# Designing a minibinder against N-acetyldiaminobutyrate dehydratase

The target is N-acetyldiaminobutyrate dehydratase from Rhodobacterales.

Target sequence: MPDTGLSPVTVIDSRFTRKPLPLVRGAGQAFAVLYPENGAEYRTFNVIELTPGDVTRDLSHAEECVYYIESGSGLIRDLSDDAPQDLVEGSMIHIGVGDSYRLEAGDAGMRLIGGCVPVDPALYDLTEEEGSPA

Starting binder sequence: QRPSRYSAADYPKGKPAVFRLDTLEDLRDFIRFIRAYSADDPGRAAYFTLFAIPEFLERMRRRAAQ

Computed backbone of the complex, before any changes:
């Protein structure tokens, strides 16, 4: 393969290239598609897939974050006052710097896409929750 | 009554915000909010705004087909 010294456009197929993220309490999963290890310095792209009744771990970010509800329904719980807000397909969630939240799936589960911009590197170094059910 | 209160100044600080993109007015309110909240980083505001527009248009297209 010739090396032209120019980086090619990168195509990431999330079916085959993904980094697991330890965000889900339950049978679902979360993973990164565009993240620091594969070149993300600014924009990121994560997927959170919650099966019925799943919740995420408690979350907070050092950077501004947006998620879109691609399918299903549930709620986002504001952990500062335990207040819920309903989520349906087409809901858009804005999470400001330091906002503390948990996503809780309804009876049909819930799939979200989004992420922080700029990148919050700490998200991609998470291990299983400390002090939470293992 | 449709207030234009989705600016960052009108949202309680420290709380997640949920937007329902059901109407064109909803989309305009979301864009206003994001531009105000991300005023110090136009690239972030642009990314979030451009992400929302295709999803809104697809939702409107699906409803019109019903």
């Amino acid at each position: 393969m010739p090396d032209t010294g120019l980086s090619p456009v990168t195509v990431i197929d999330s079916r085959f290239t993904r980094k697991p993220l330890p965000l889900v309490r339950g049978a679902g999963q979360a993973f990164a598609v565009l993240y620091p290890e594969n070149g993300a310095e600014y924009r990121t792209f994560n997927v959170i897939e919650l099966t019925p009744g799943d919740v995420t771990r408690d979350l907070s970010h050092a950077e501004e974050c947006v998620y879109y509800i691609e399918s299903g329904s549930g709620l986002i719980r504001d952990l500062s006052d335990d207040a819920p807000q309903d989520l349906v397909e087409g809901s858009m969630i804005h999470i400001g710097v330091g906002d503390s939240y948990r996503l809780e799936a309804g009876d049909a589960g819930m799939r979200l896409i989004g992420g922080c911009v700029p990148v919050d590197p700490a998200l991609y170094d998470l291990t299983e929750e400390e002090g939470s059910p293992a | 009554q449709r207030p234009s209160r989705y600016s960052a100044a009108d949202y309680p600080k420290g709380k997640p915000a949920v937007f329902r993109l059901d109407t064109l007015e909803d989309l305009r309110d979301f864009i206003r909010f994001i531009r105000a909240y991300s005023a110090d980083d136009p690239g972030r505001a642009a990314y979030f705004t451009l992400f929302a527009i295709p999803e809104f248009l697809e939702r409107m297209r699906r409803r019109a087909a019903q």

All structures and binding effects described here come from computation rather than measurement.

## The second helix and the target's strands

In trial 1, swap in Phe19Tyr and Phe51Ile and the binder ends up weaker in prediction than the starting design, which remains the incumbent. The binder's Phe19 lies in a strand that pairs, backbone to backbone, with the target's Met92. Its Phe51, in the second helix, rests against the target's Tyr68, Met92 and Ile113. The variant cannot be placed reliably on the target, so there are no new contacts to compare, and neither mutation can be singled out.

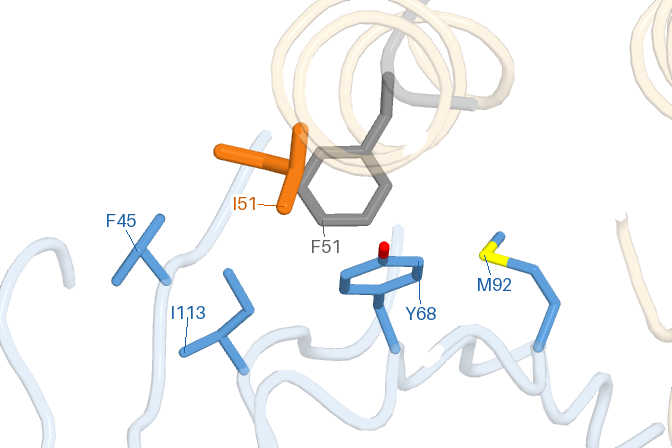
Phe51Ile is shown with the target's Phe45, Tyr68, Met92 and Ile113, with the old side chain in gray, the new one in orange and target residues in blue. Each close-up shows one of several predicted models, with close polar atoms joined by dashes; only those that persist from model to model count as bonds in the text.

Trial 2 combines Tyr47Trp, Phe48Gln and Phe51His, and against the target this variant is predicted to perform on par with the incumbent. In the binder's second helix, Trp47 keeps the tyrosine's contacts with the target's Arg43 and Val117 and adds Tyr42. Gln48 still touches the target's Val66 and Val117, but loses Cys65 and now hydrogen bonds to the backbone of Glu64. His51 leaves the phenylalanine's partners for the target's Phe45, Val66 and Gly114. Meanwhile the binder's Arg44 loses several contacts, and its Glu55 approaches the like-charged Glu70 of the target. Gains and losses may cancel, and the mutations are not kept.

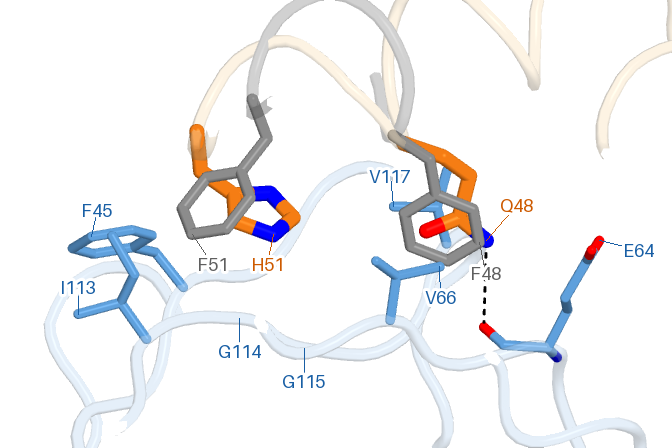
Phe51His and Phe48Gln are shown, with the old binder laid onto the new pose, near the target's Phe45, Glu64, Val66, Ile113 and Val117.

In trial 3, once Phe51Leu is in place, the binder is predicted to grip the target far more tightly. Leu51 gives up the target's Tyr68, Met92 and Ile113 and touches only Phe45. The binder's Tyr37 also loses the target's Gly96, and its Glu55 again nears the target's Glu70. These contacts do not explain so large a gain. The variant becomes the incumbent.

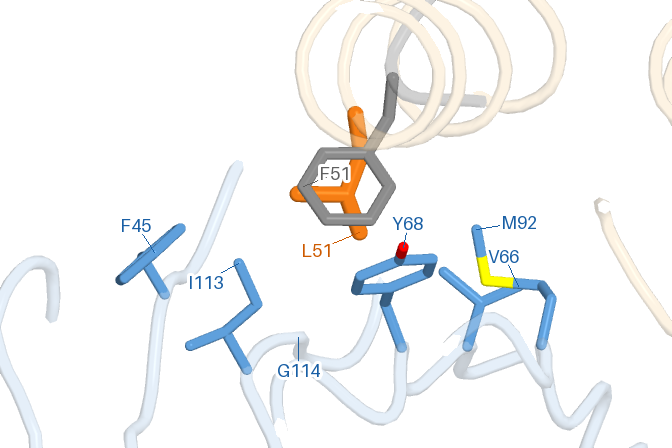
Phe51Leu is shown among the target's Phe45, Val66, Tyr68, Met92, Ile113 and Gly114.

Trial 4 introduces Ala17Val, Glu55Met and Arg59Asn, and predicted binding strength is higher than for the incumbent. Val17, in the binder's strand, preserves the backbone hydrogen bond to the target's His94. In the second helix, Glu55 lay against the target's Tyr68 and Ile113, close to the negative Glu70. Neutral Met55 removes that pairing of like charges and settles against the target's Tyr68 and Met92. Arg59 leaned on the target's Glu89 and Gly90, whereas the shorter Asn59 hydrogen bonds to Tyr68 and the Gly90 backbone.

Elsewhere, the binder's Phe30 and Tyr37 gain contacts while its Arg20 and Leu21 lose some. Charge relief and new hydrogen bonds are plausible sources of the improvement, but the credit cannot be divided. All three mutations are carried forward.

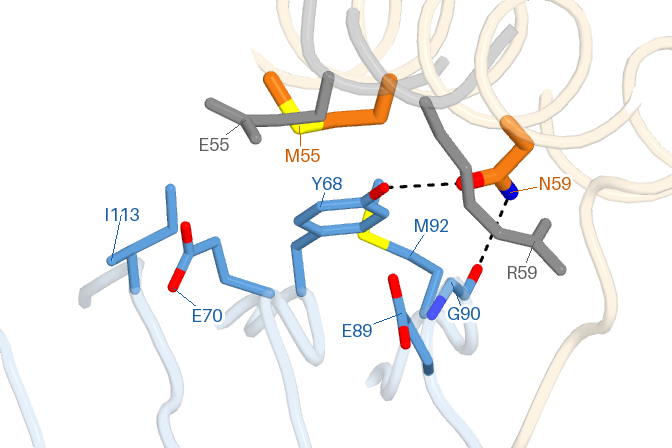
Arg59Asn and Glu55Met are shown beside the target's Tyr68, Glu70, Glu89, Gly90, Met92 and Ile113.

## The binder's loops and the end of the second helix

In trial 5, swap in Ser7Asp and the binder is expected to bind much like the incumbent. Position 7 lies in the binder's N-terminal loop, and neither residue makes a lasting contact with the target. The added negative charge probably has nothing to act on, and Ser7 stays.

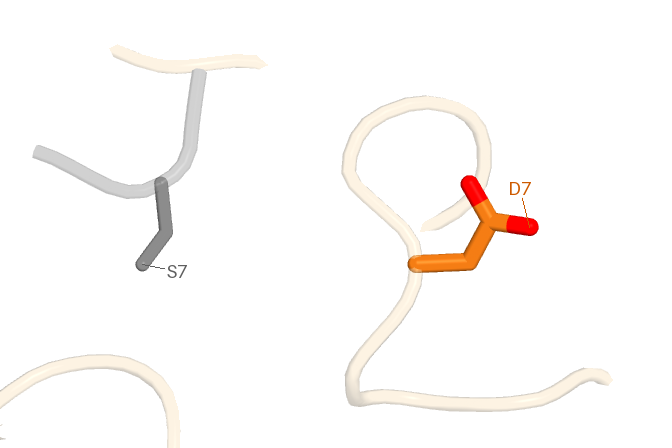
Ser7Asp is shown with the old binder laid onto the new pose and no target residue close enough to be drawn.

Trial 6 tests Leu21Tyr, which is predicted to perform far worse against the target than the incumbent. The binder's Leu21 sits in the loop just after the strand and touches the target's Met92. Tyrosine touches the same residue, so the contacts do not account for the loss. One possibility is that this corner has little room for a side chain longer than leucine. The mutation is discarded.

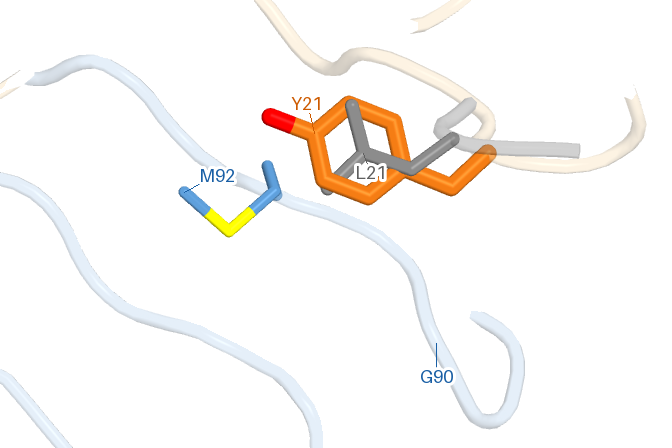
Leu21Tyr is shown next to the target's Gly90 and Met92.

In trial 7, once Arg62Tyr is made, the modelled binder holds the target far more loosely. Arg62, near the end of the binder's second helix, lies along the target's Glu89, forms a salt bridge with it and hydrogen bonds to the backbone of Glu70. Tyrosine keeps none of these interactions, and a regained contact between the binder's Arg20 and the target's Val88 does not compensate. Arginine's reach and positive charge appear well matched to this acidic edge, and Arg62 is retained.

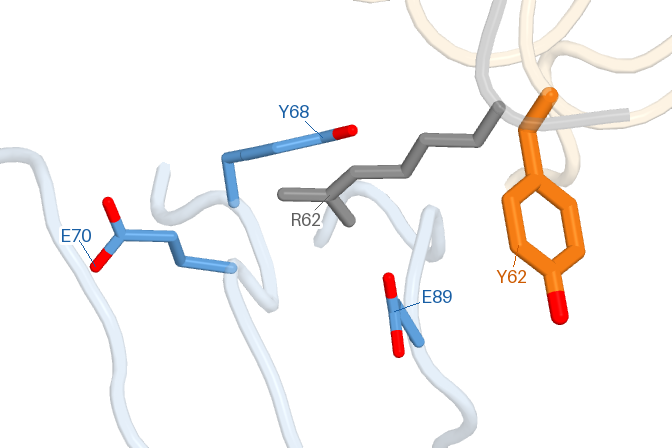
Arg62Tyr is shown with the target's Tyr68, Glu70 and Glu89.

Trial 8 pairs Leu21Phe with Arg62His, and computed binding strength falls far below the incumbent's. The binder's Phe21 still meets the target's Met92. Its His62, shorter than arginine and mostly uncharged, only grazes the target's Glu89, losing the salt bridge and the bond to Glu70. Both positions proved sensitive when changed alone, so either mutation could be responsible. Neither is kept.

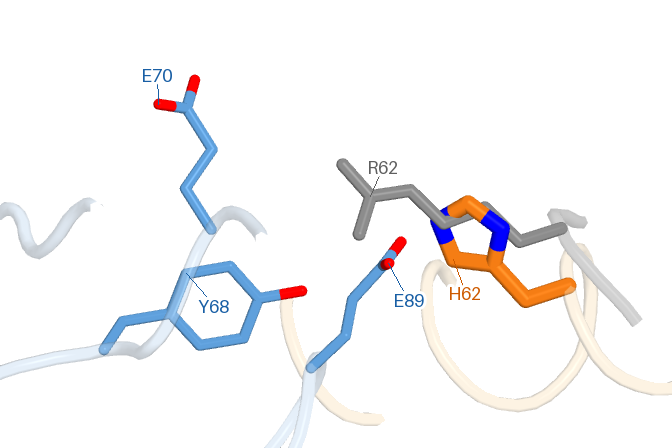
Arg62His is shown with the target's Tyr68, Glu70 and Glu89.

## Packing around the paired strands

In trial 9, swap in Phe30Leu and the predicted result is a weaker binder. Phe30, in the binder's first helix, spans the target's Val66 and Met92. Leucine reaches only Met92, and the binder's Met55 loses its own contact with that residue, although Arg20 regains the target's Val88. The broad ring seems to fill this nonpolar patch more completely and may support the neighbouring packing. Phe30 stays.

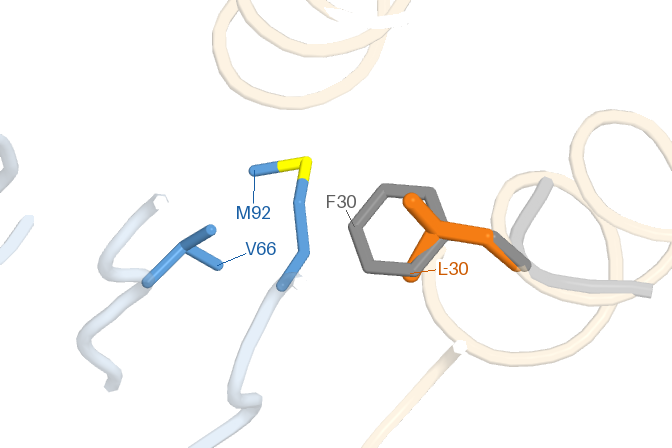
Phe30Leu is shown against the target's Val66 and Met92.

Trial 10 tests Pro16Asn, and in the model this variant performs far worse than the incumbent. The binder's Pro16, just before the strand, nestles against the target's Ile76, Asp78 and Asp99, while its backbone hydrogen bonds to Gln85. Asparagine keeps that bond and the Ile76 contact but loses both aspartates. Proline restricts the backbone, so it may both fill this niche and hold the chain ready for strand pairing. The incumbent is unchanged.

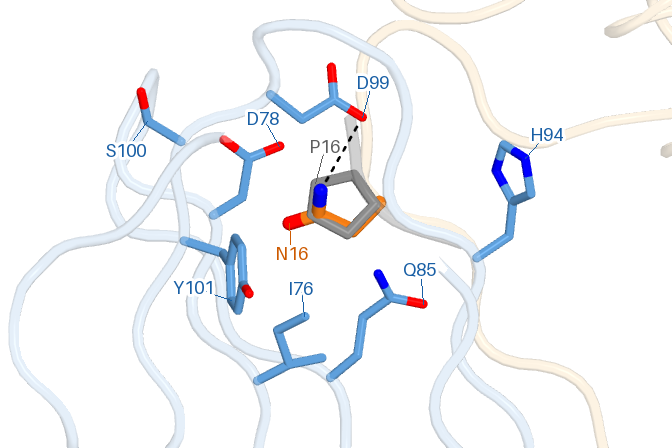
Pro16Asn is shown among target residues including Ile76, Asp78, Gln85 and Asp99.

In trial 11, once Leu50Gln and Leu51Phe are introduced, the binder is predicted to bind more tightly. Position 50, in the binder's second helix, has no persistent target contact as either residue. In the incumbent, Leu51 no longer has one either, whereas Phe51 fits against the target's Val66, Tyr68, Met92, Ile113 and Gly114. Filling this hydrophobic surface is a reasonable explanation, though a contribution from Gln50 cannot be excluded. Both mutations are carried forward.

This reverses the mutation favored in trial 3, but the ring returns to different surroundings, which now include the binder's Gln50, Met55 and Asn59. The preferred residue at a position may depend on its neighbours.

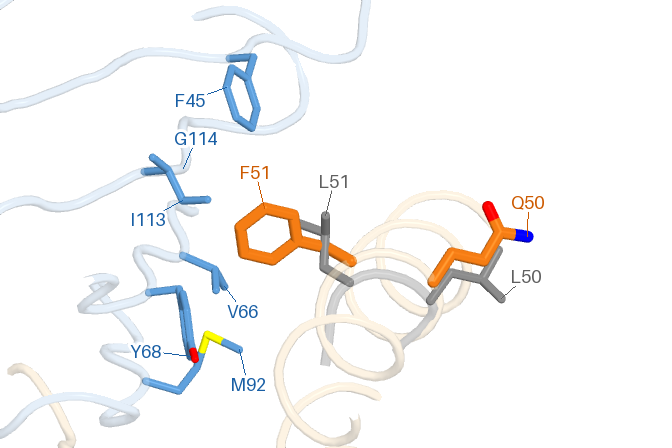
Leu51Phe and Leu50Gln are shown near the target's Phe45, Val66, Tyr68, Met92, Ile113 and Gly114.

## The helices and their neighbouring contacts

Trial 12 combines Phe30Tyr and Arg44His, and predicted binding strength is far lower than for the incumbent. The binder's Tyr30 keeps the target's Met92 and gains a hydrogen bond to His94, but loses Val66. Arg44, at the start of the binder's second helix, formed a salt bridge with the target's Glu64, touched Val117 and made a backbone hydrogen bond to Tyr42. His44 hydrogen bonds to Glu64 and the Val117 backbone, but lacks the salt bridge and the Tyr42 bond.

The binder's Tyr37 and Ser38 also lose their hydrogen bonds to the target's Val97 and Glu64. The new interactions apparently cannot replace the old network, though the mutations' separate effects are unknown. Both are discarded.

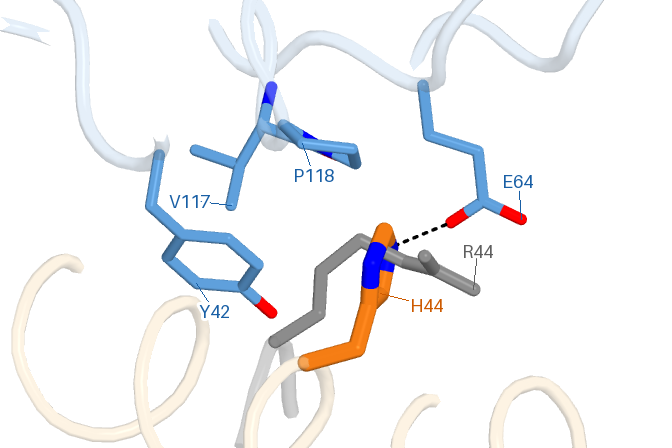
Arg44His is shown with the target's Tyr42, Glu64, Val117 and Pro118.

In trial 13, swap in Phe19Trp, Arg44Asn and Asn59Phe and the binder ends up far weaker in prediction. No dependable bound arrangement emerges, so only the old contacts offer clues. The binder's Phe19 pairs with the target's Met92 backbone, its Arg44 supplies a charge that asparagine lacks, and its Asn59 makes side-chain hydrogen bonds that phenylalanine cannot. Any of these changes could matter, and none is kept.

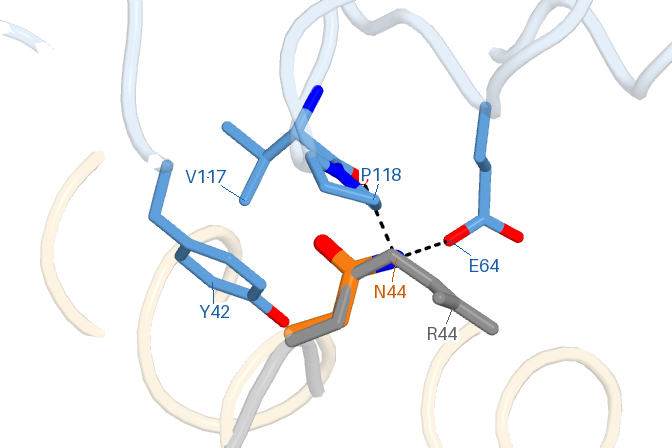
Arg44Asn is shown with the target's Tyr42, Glu64, Val117 and Pro118.

Trial 14 pairs Leu21Lys with Arg62Gln, and against the target the variant is expected to perform far worse than the incumbent. The binder's Lys21 touches the target's Gly90 as well as Met92, but places a charge beside a nonpolar side chain. Neutral Gln62 merely brushes the target's Glu89, and the binder's Asn59 lies less snugly against the target's Tyr68. The lost salt bridge echoes trials 7 and 8, although Lys21 may share the blame. The incumbent stands.

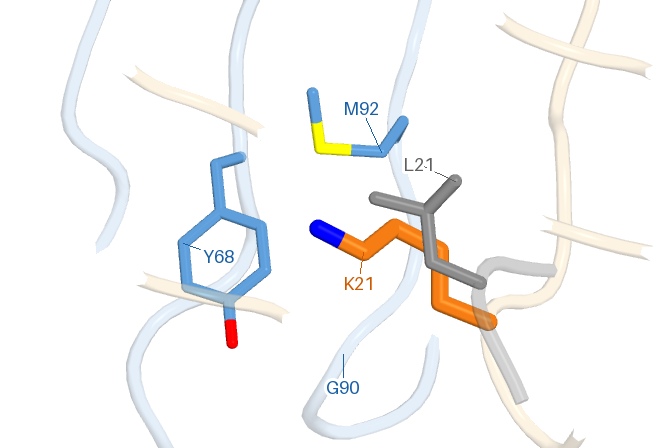
Leu21Lys is shown near the target's Tyr68, Gly90 and Met92.

In trial 15, once Phe33Val is in place, the binder is predicted to bind more loosely. Phe33, in the binder's first helix, lies against the target's His94, which the smaller valine fails to engage. One turn along, the binder's Tyr37 loses the target's Glu64 and Gly96 and its hydrogen bond to the Val97 backbone. The ring may therefore both cover His94 and help position Tyr37. Phe33 is retained.

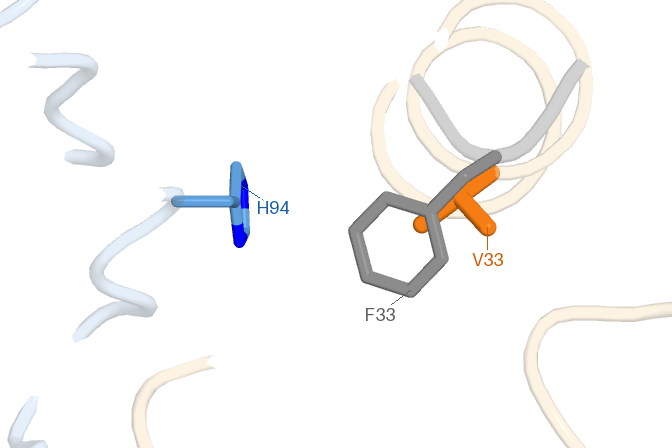
Phe33Val is shown beside the target's His94.

Trial 16 tests Phe33Pro, and computed binding strength is far below the incumbent's. Proline also loses the target's His94. The binder's Tyr37 lets go of the target's Gly96 and Val97, and its Ser38 no longer hydrogen bonds to the target's Glu64. Proline lacks the backbone NH that a helix uses for hydrogen bonding, so distortion of the helix may add to the cost of removing the ring. The mutation is discarded.

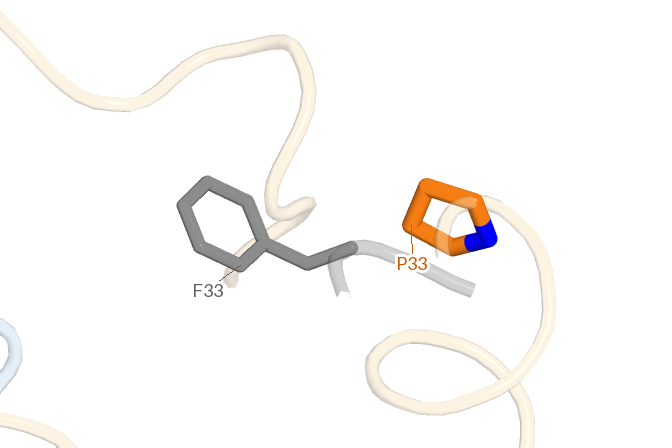
Phe33Pro is shown with the old binder laid onto the new pose and no target residue close enough to be drawn.

## The whole interface

The best design is the variant from trial 11. It differs from the start by Ala17Val, Leu50Gln, Glu55Met and Arg59Asn, and is predicted to bind far better, with a confidently modelled interface.

Final binder sequence: QRPSRYSAADYPKGKPVVFRLDTLEDLRDFIRFIRAYSADDPGRAAYFTQFAIPMFLENMRRRAAQ

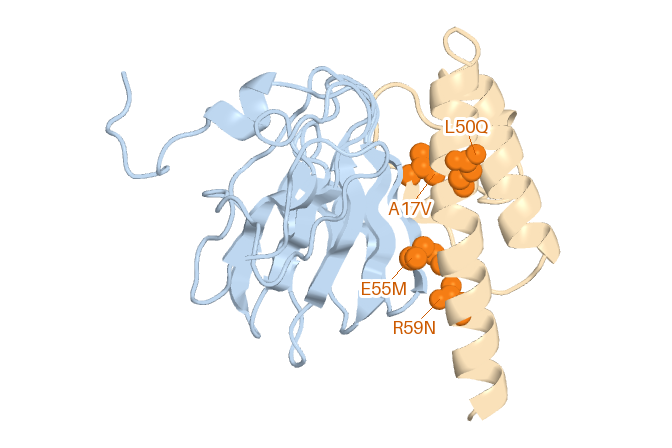
The final complex is shown with the target in pale blue, the binder in pale orange and the side chains that differ from the start as orange spheres.

The predictions favor a binder whose strand pairs through positions 17 and 19 with the target's His94 and Met92, preceded by a proline at 16. The binder's Lys15, never varied here, forms salt bridges with the target's Asp78 and Asp81.

Over the target's Val66, Tyr68 and Met92, the favored side chains are largely nonpolar: leucine at 21, phenylalanine at 30 and methionine at 55. Position 51 takes phenylalanine in this setting, though leucine was preferred in the starting one. The binder's Phe33 covers the target's His94, and its Asn59 hydrogen bonds to the target's Tyr68 and Gly90. At the acidic edges, the predictions favor arginine at 62 for the target's Glu89 and, on less direct evidence, at 44 for its Glu64.

They argue against removing those positive charges, lengthening the side chain at 21, shrinking the rings at 30 and 33, replacing Pro16, or putting proline at 33. An acidic residue at 55, near the target's Glu70, is probably also best avoided.